Designing a minibinder for a DUF6884 domain-containing protein from Paenibacillus

The target is a DUF6884 domain-containing protein from Paenibacillus, possibly one domain of a longer chain.

Target sequence: MCIIPCGSRKIWDSDRQAVGSYEAQYVYTGALHRKCQAYARAHFEHWCILSAKHGFLFKHDIVPENYNVRFGTNHPQLVTISELRQQAVEKKIDQAAEIVMLGGKKFRKLLPFIFTSEGQVFNFPLSDCAGIGYMLQRLDGVIENNSEMKPILLDGDKLV

Starting minibinder: QERSPEDREWNRELQREDLEEIEELRRRVRRFRRRRRGGGGYYGYSRRGRRRDRREFEELEREFYELEYEVGSEEAILEARELLRELERLAQ

Predicted complex (target, then binder):
Amino acid sequence: MCIIPCGSRKIWDSDRQAVGSYEAQYVYTGALHRKCQAYARAHFEHWCILSAKHGFLFKHDIVPENYNVRFGTNHPQLVTISELRQQAVEKKIDQAAEIVMLGGKKFRKLLPFIFTSEGQVFNFPLSDCAGIGYMLQRLDGVIENNSEMKPILLDGDKLV
Amino acid sequence: QERSPEDREWNRELQREDLEEIEELRRRVRRFRRRRRGGGGYYGYSRRGRRRDRREFEELEREFYELEYEVGSEEAILEARELLRELERLAQ
Repeated sequence: MCIIPCGSRKIWDSDRQAVGSYEAQYVYTGALHRKCQAYARAHFEHWCILSAKHGFLFKHDIVPENYNVRFGTNHPQLVTISELRQQAVEKKIDQAAEIVMLGGKKFRKLLPFIFTSEGQVFNFPLSDCAGIGYMLQRLDGVIENNSEMKPILLDGDKLV
Repeated sequence: QERSPEDREWNRELQREDLEEIEELRRRVRRFRRRRRGGGGYYGYSRRGRRRDRREFEELEREFYELEYEVGSEEAILEARELLRELERLAQ
């Protein structure tokens, strides 16, 4: 299972013809999101988007309208940990043996708040990048070579 | 709607990480500024030195544009914009 970040730039911001609702796979247009989606599609059968408003979105889930809700704000529509836990169970993301999160290091502490099941391994292959520019460069390299990023696990976890 | 203690803790961590990313960019801008003031060391303003400075400027500018869409706090956004203005001034 691969989880990718959404970003704030959306199809309604980029395309003056965009109206109405869209599937989540078409909504997020930022550079980091697009590169993460390309990597996820190349290497994972199952992947989803972590939205600050909607929580976990599979590629065909509907986003009904534009929004401006960001992680790290006090916005009343910001998704809660309780909502994310509920979605993880309902969407069976909590059943995955490995979760690869393509966000930066700030997500290393988020996943333990959401996923409390024993035996899940968390992999953060962009979490050692000093900033977003280095994340973009790493993604460009592995997408071009059709290769996988080196695993970066939480303390004590190891891939077999 | 009132946020749980867990939600508040998670938000503080996200805000902290955003500000740390801004501080890393600030350190890179400071290094870029010092090099331009100091005249580039052994090679000075050589062709190789100018190409390196141009590449670093372009990387920093790209990072600032992407960062504005990725950080959540208004404080971090305003700090990023201030640093971009400083970088653009140094590039003149």

Every structure and every outcome described here was computed; none was measured in a laboratory.

The first candidate carried a single swap, N11D, on the binder's first helix. In the parent, N11 lay against the target's G72 and its side chain hydrogen-bonded to the backbone of T73, in the loop that runs from F71 to T80. Predicted binding was essentially unchanged, so the parent stayed as it was. D11 now rested on T73, while the binder's R3, nearby, lost its hydrogen bonds to the backbone of H75 and P76. Asparagine and aspartate are almost the same size, which may be why the exchange made so little difference.

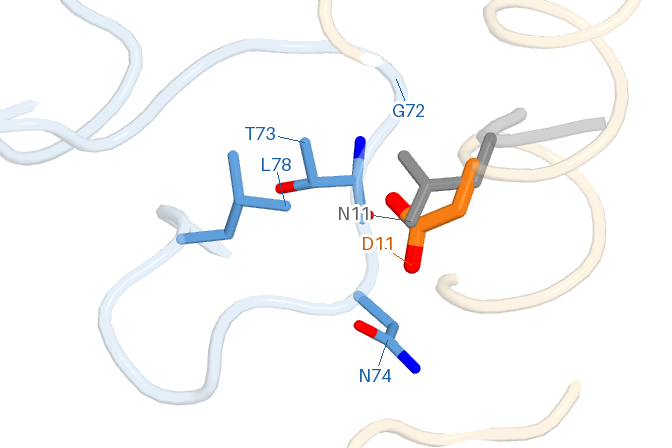
N11D in close-up, with the old side chain in gray, the new one in orange and the target's G72, T73, N74 and L78 in blue. Here and below, any dashes link polar atoms that lie close in one sampled model; the description keeps to bonds found in a majority of the models.

The next candidate combined three swaps: R3Q, E6I and R28D. In the parent, R3 sat in the loop before helix 1, reaching the backbone of the target's H75, P76 and L78 and covering L78. E6, at the start of the helix, formed a salt bridge with the target's R85, and R28, near the far end, lay against Y134. This candidate came out behind in the prediction, and the parent was kept. The model could not place the complex with confidence, so there are no new contacts to read. Two of the swaps removed charges that had partners or neighbors on the target and the third reversed one, but the trial cannot say which mattered.

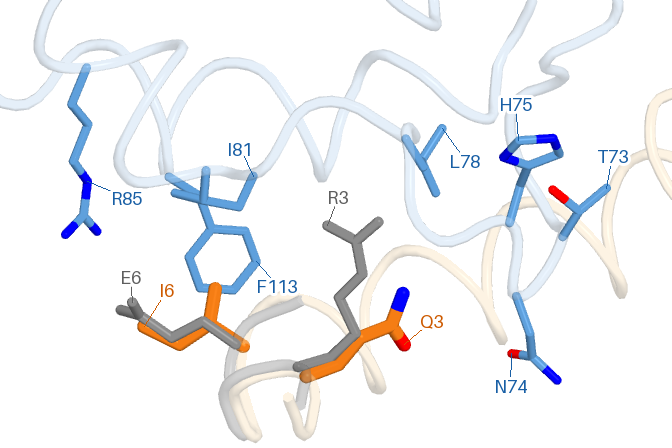
R3Q and E6I in close-up, with the target's T73, N74, H75, L78, I81, R85 and F113.

Then came a pair, E70Q and I77R. E70, late in helix 2, packed against the target's L32 and I132; I77, on helix 3, only grazed R70. The pair was computed to be strongly favorable, far ahead of the parent, and became the new parent. Q70 stayed against L32, and its backbone gained a hydrogen bond to K106. R77 lay along R70 despite the matching positive charge, and the binder's E66 picked up a hydrogen bond to the backbone of A31. Removing a negative charge from beside greasy L32 and I132 may have helped, though the two swaps were never separated.

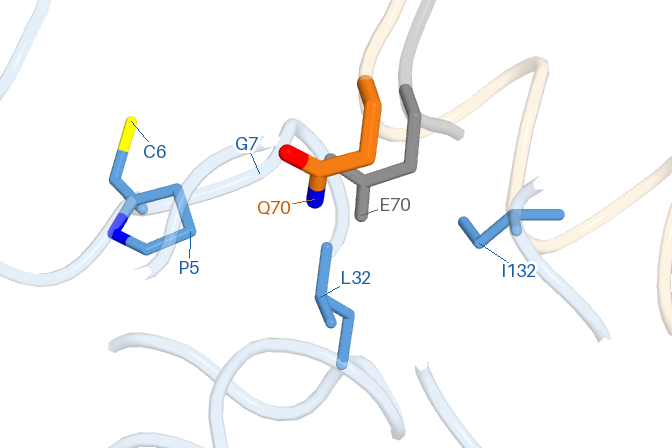
E70Q in close-up, with the target's P5, C6, G7, L32 and I132.

From that parent, a candidate took Y69R together with R77L. Y69, on helix 2, packed on the target's R9 and shared a backbone-to-backbone hydrogen bond with S8; R77 was the newly placed arginine lying along R70. Predicted binding was reduced, and neither swap was kept. R69 still held S8 through its backbone and still lay on R9, while L77 still covered R70. One likely cost is the second positive charge that R69 set beside R9, but the loss of R77 could have contributed as well.

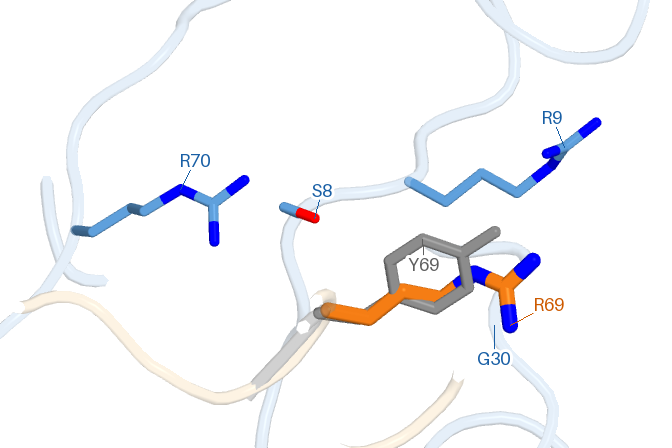
Y69R in close-up, with the target's S8, R9, G30 and R70.

The same tyrosine was changed again, this time alone: Y69D. The parent was the one with Q70 and R77, so Y69 was again packed on R9 and joined to S8 through its backbone. This candidate came out ahead in the prediction and became the parent. The side chain of D69 hydrogen-bonded to S8 and to the backbone of S8 and R9, and it also touched G7. Around it, E66 gained a salt bridge with R9, the backbone of Y65 a hydrogen bond to R9, and the side chain of Q70 one to the backbone of C6. The likely reason is charge: a small acid suits a polar loop that carries an arginine.

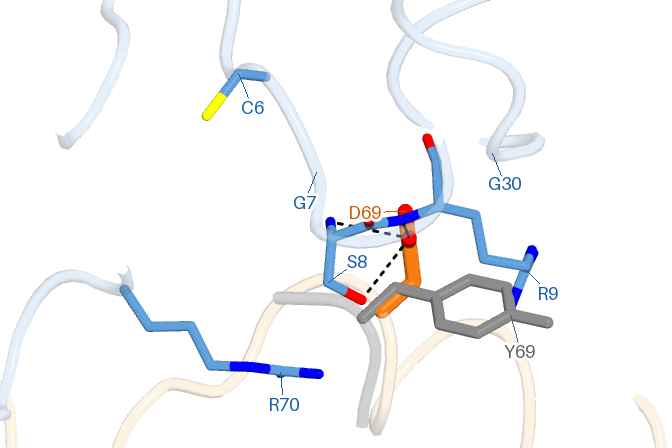
Y69D in close-up, with the target's C6, G7, S8, R9, G30 and R70.

Another triple followed: E13V, E63G and E66R. E13, on helix 1, lay against the target's K109. E63, on helix 2, touched G133. E66, one turn further along, held R9 in a salt bridge, hydrogen-bonded to the backbone of A31 and packed on A31 and L136. The triple was computed to be unfavorable, and the parent stood. V13 covered K109 and L110, G63 had no lasting contact, and R66 leaned on I132 and L136. An arginine at 66 gives up the charge pairing with R9, a plausible cost, but three changes arrived together.

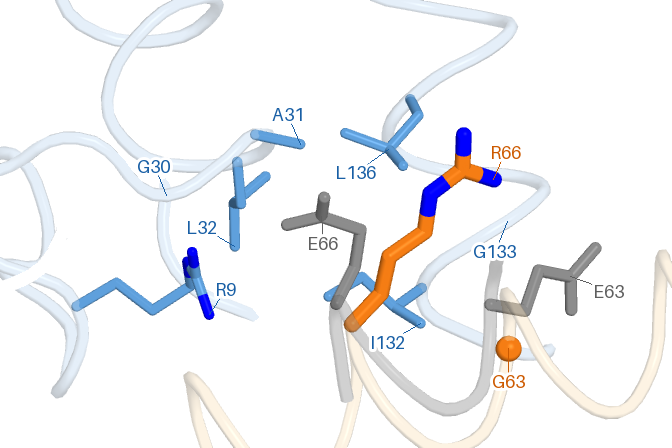
E66R and E63G in close-up, with the target's R9, G30, A31, L32, I132, G133 and L136.

Position 11 returned with N11L. In the current parent, N11 packed on G72 and its side chain hydrogen-bonded to the backbone of G72 and T73. The prediction moved hardly at all, and the parent was retained. L11 gave up those hydrogen bonds but spread over G72, T73 and N74. The binder's R3 gained a hydrogen bond to N74, and the backbone of the binder's own G72 gained hydrogen bonds to the target's F71 and T73. The new contacts may simply have offset the lost ones.

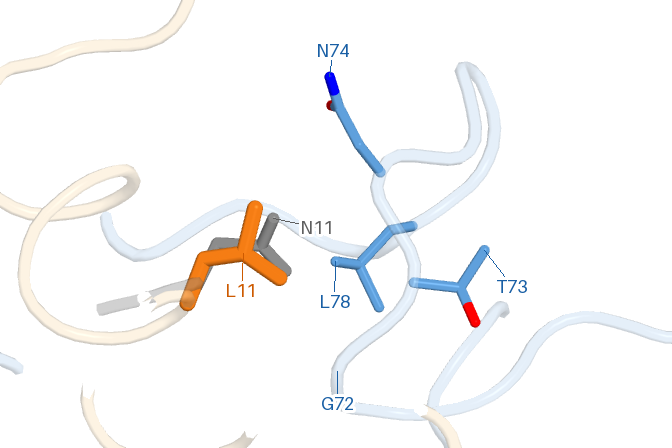
N11L in close-up, with the target's G72, T73, N74 and L78.

The next swap was E17L, in the middle of helix 1, where E17 rested on the target's K106. Predicted binding was again about level, and the swap was not carried forward. L17 packed on both K105 and K106. Lysine has a long greasy stretch below its charge, so a leucine can plausibly sit there about as well as a glutamate.

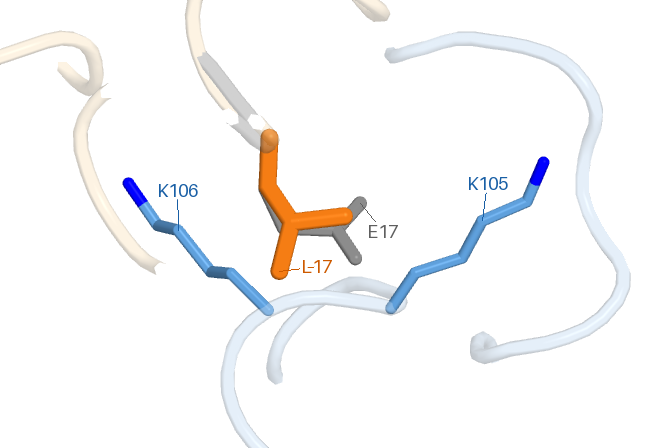
E17L in close-up, with the target's K105 and K106.

A pair came next, N11M with Q70P. N11 had the contacts just described. Q70 packed on L32 and I132, its side chain hydrogen-bonded to the backbone of C6, and its backbone bonded to K106. The pair came out far behind in the prediction, and the parent was unchanged. The model offered no reliable placement, so the new contacts are unknown. Proline tends to disrupt helices, and position 70 lies in one, so Q70P is the likelier culprit; still, N11M was not tried by itself.

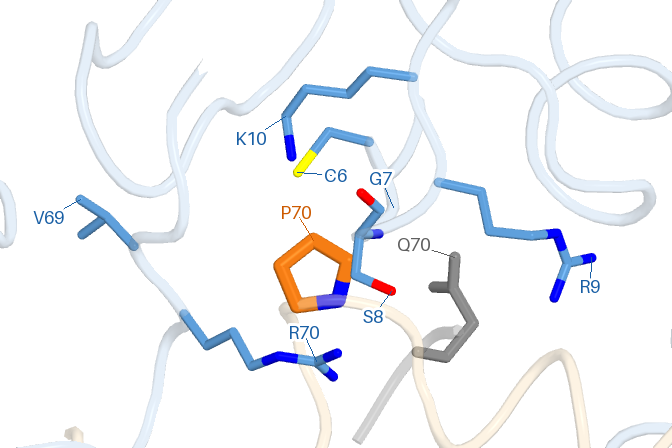
Q70P in close-up, laid onto the earlier design's pose, with the target's C6, G7, S8, R9, K10, V69 and R70.

E66Q was tested alone. E66 still had its salt bridge with R9, its hydrogen bond to the backbone of A31 and its packing on A31 and L136. Predicted binding was reduced, and E66 stayed. Q66 kept the hydrogen bond to A31 and packed on I132 and L136, but the salt bridge was gone. Glutamine is nearly the same size as glutamate, so the missing charge is the most likely reason.

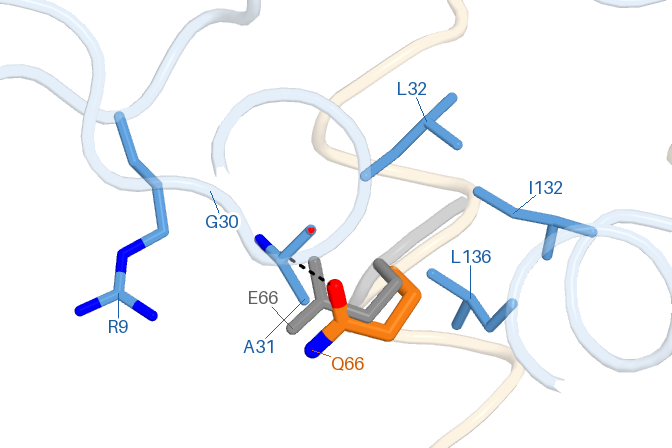
E66Q in close-up, with the target's R9, G30, A31, L32, I132 and L136.

E63K was also tested alone, at the helix 2 position whose glutamate packed on G133. The candidate was computed to be unfavorable, and the parent held. K63 made only slight contact with G133, and the neighboring E66 lost its salt bridge with R9 and both its contacts with A31. A positive charge so near E66 may have drawn it away from the target.

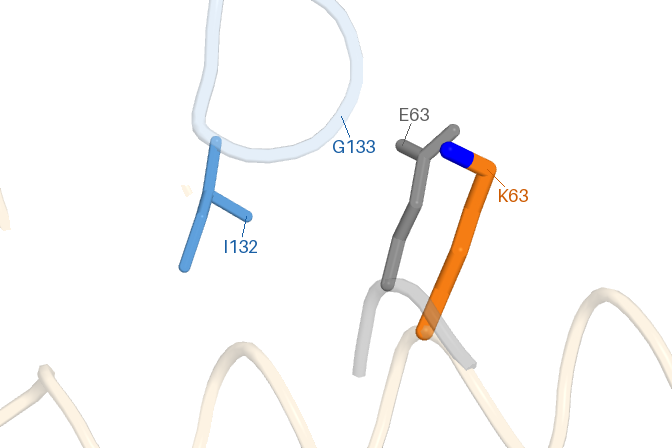
E63K in close-up, with the target's I132 and G133.

Three swaps then came together: D7A, E66D and V71W. D7, early in helix 1, packed on the target's T80 and I81 and hydrogen-bonded to the backbone of I81. E66 had its usual contacts with R9, A31 and L136. V71, just after helix 2, reached R70 through its backbone alone. The triple came out far behind in the prediction and was dropped. A7 was left with a faint touch on I81, and D66 packed on I132 and L136 without the salt bridge or the hydrogen bond to A31. W71 kept its backbone bond to R70. Aspartate is shorter than glutamate and may not reach R9, but the blame cannot be divided among the three.

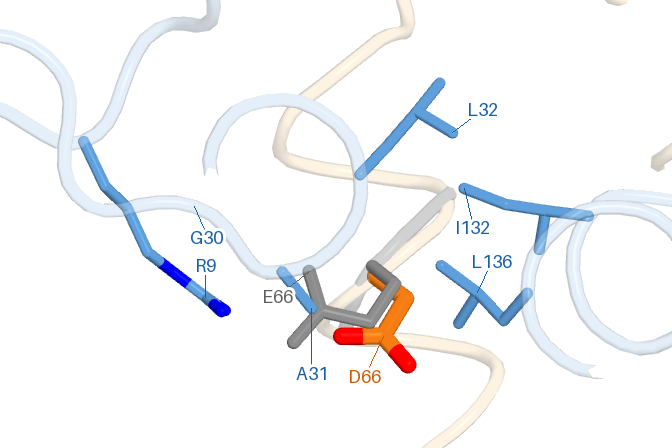
E66D in close-up, with the target's R9, G30, A31, L32, I132 and L136.

Another triple was W10L, E63D and V71L. W10, on helix 1, lay against the target's F71, I81 and L110; E63 touched G133, and V71 again used only its backbone, on R70. This candidate was predicted to bind better and became the parent. L10 packed on I81, L110 and F113, D63 only brushed I132, G133 and L136, and L71 kept the bond to R70. A smaller greasy side chain may fit this nonpolar patch more easily, though the gain belongs to the three swaps jointly.

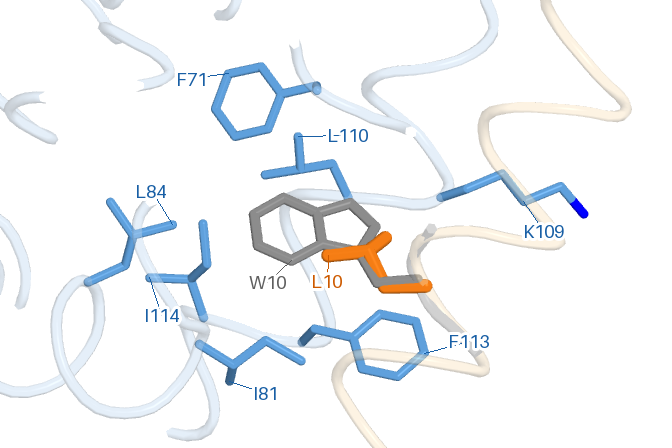
W10L in close-up, with the target's F71, I81, L84, K109, L110, F113 and I114.

On that parent, E6L and L14M were tried as a pair. E6 held the salt bridge with R85, and L14, two turns along the same face, packed on F71, K106 and L110. The outcome was close to a tie, and the parent was kept. L6 turned to I81 and F113, while M14 covered F71, K106 and F107. New nonpolar packing may have made up for the lost salt bridge.

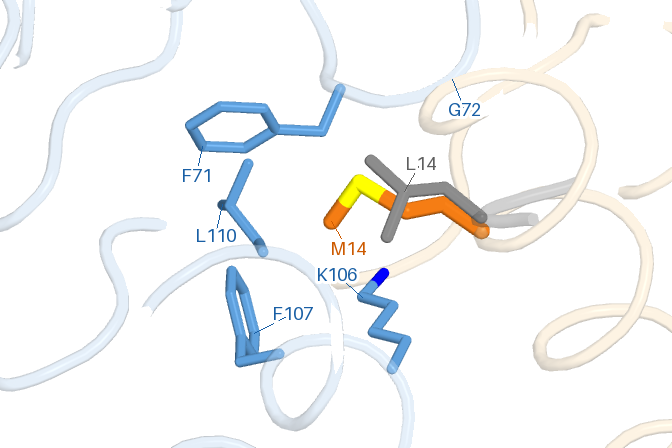
L14M in close-up, with the target's F71, G72, K106, F107 and L110.

The next candidate was L10R, replacing the leucine that packed on I81, L110 and F113. Its predicted binding was practically the same as the parent's, which therefore remained. R10 still packed on those three residues and added a hydrogen bond to the backbone of V79, while R3 lost its bond to the backbone of L78 and E24 its contact with G131. Arginine's long side chain is partly greasy, which may be how it stayed against this patch.

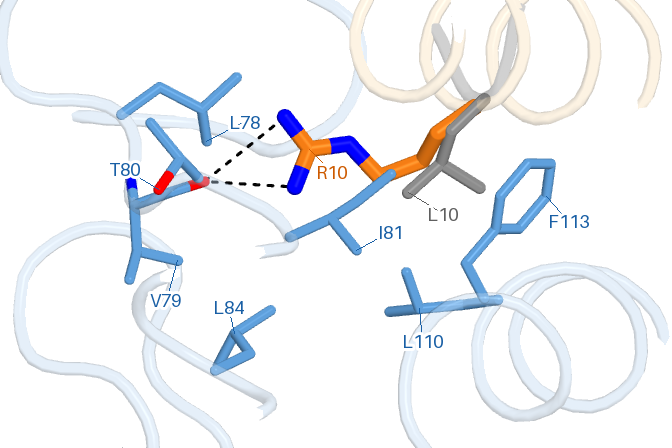
L10R in close-up, with the target's L78, V79, T80, I81, L84, L110 and F113.

That left the parent with W10L, E63D, Y69D, E70Q, V71L and I77R as the best design overall, predicted to be far ahead of the start.

Final design: QERSPEDRELNRELQREDLEEIEELRRRVRRFRRRRRGGGGYYGYSRRGRRRDRREFEELERDFYELEDQLGSEEARLEARELLRELERLAQ

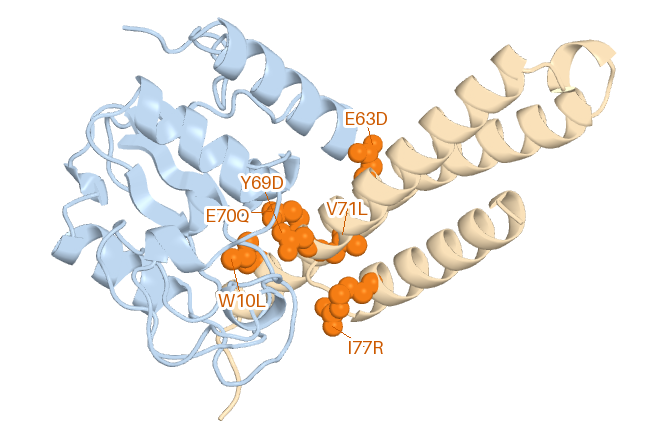
The whole final complex, with the target in pale blue, the binder in pale orange and the side chains that differ from the start as orange spheres.

What does this target want from a binder? The predictions favor an acidic end to helix 2. At 66 they favor glutamate, paired with the target's R9: glutamine alone came out behind, as did arginine and aspartate in combinations. At 69 they favor aspartate, which was ahead of tyrosine when tested alone. At 70, glutamine looks suitable and proline looks risky, though both came with partners. At 63, lysine alone was unfavorable, while aspartate was part of a favorable triple.

Along helix 1, position 10 wants a side chain that can cover I81, L110 and F113; leucine and arginine were predicted to do about equally well. Position 11 accepted asparagine, aspartate or leucine, and 17 accepted glutamate or leucine. Positions 6 and 14 tolerated nonpolar replacements as a pair. D7 holds the backbone of I81 and seems worth keeping, but its loss was seen only within a triple.

Position 71 works through its backbone, so its side chain shows no clear preference. Arginine at 77 arrived with a large predicted gain and its removal with a loss, each time alongside another swap, and its closeness to R70 does not explain why it would help. Above all, the predictions advise against placing positive charge near R9 or giving up the glutamate that pairs with it.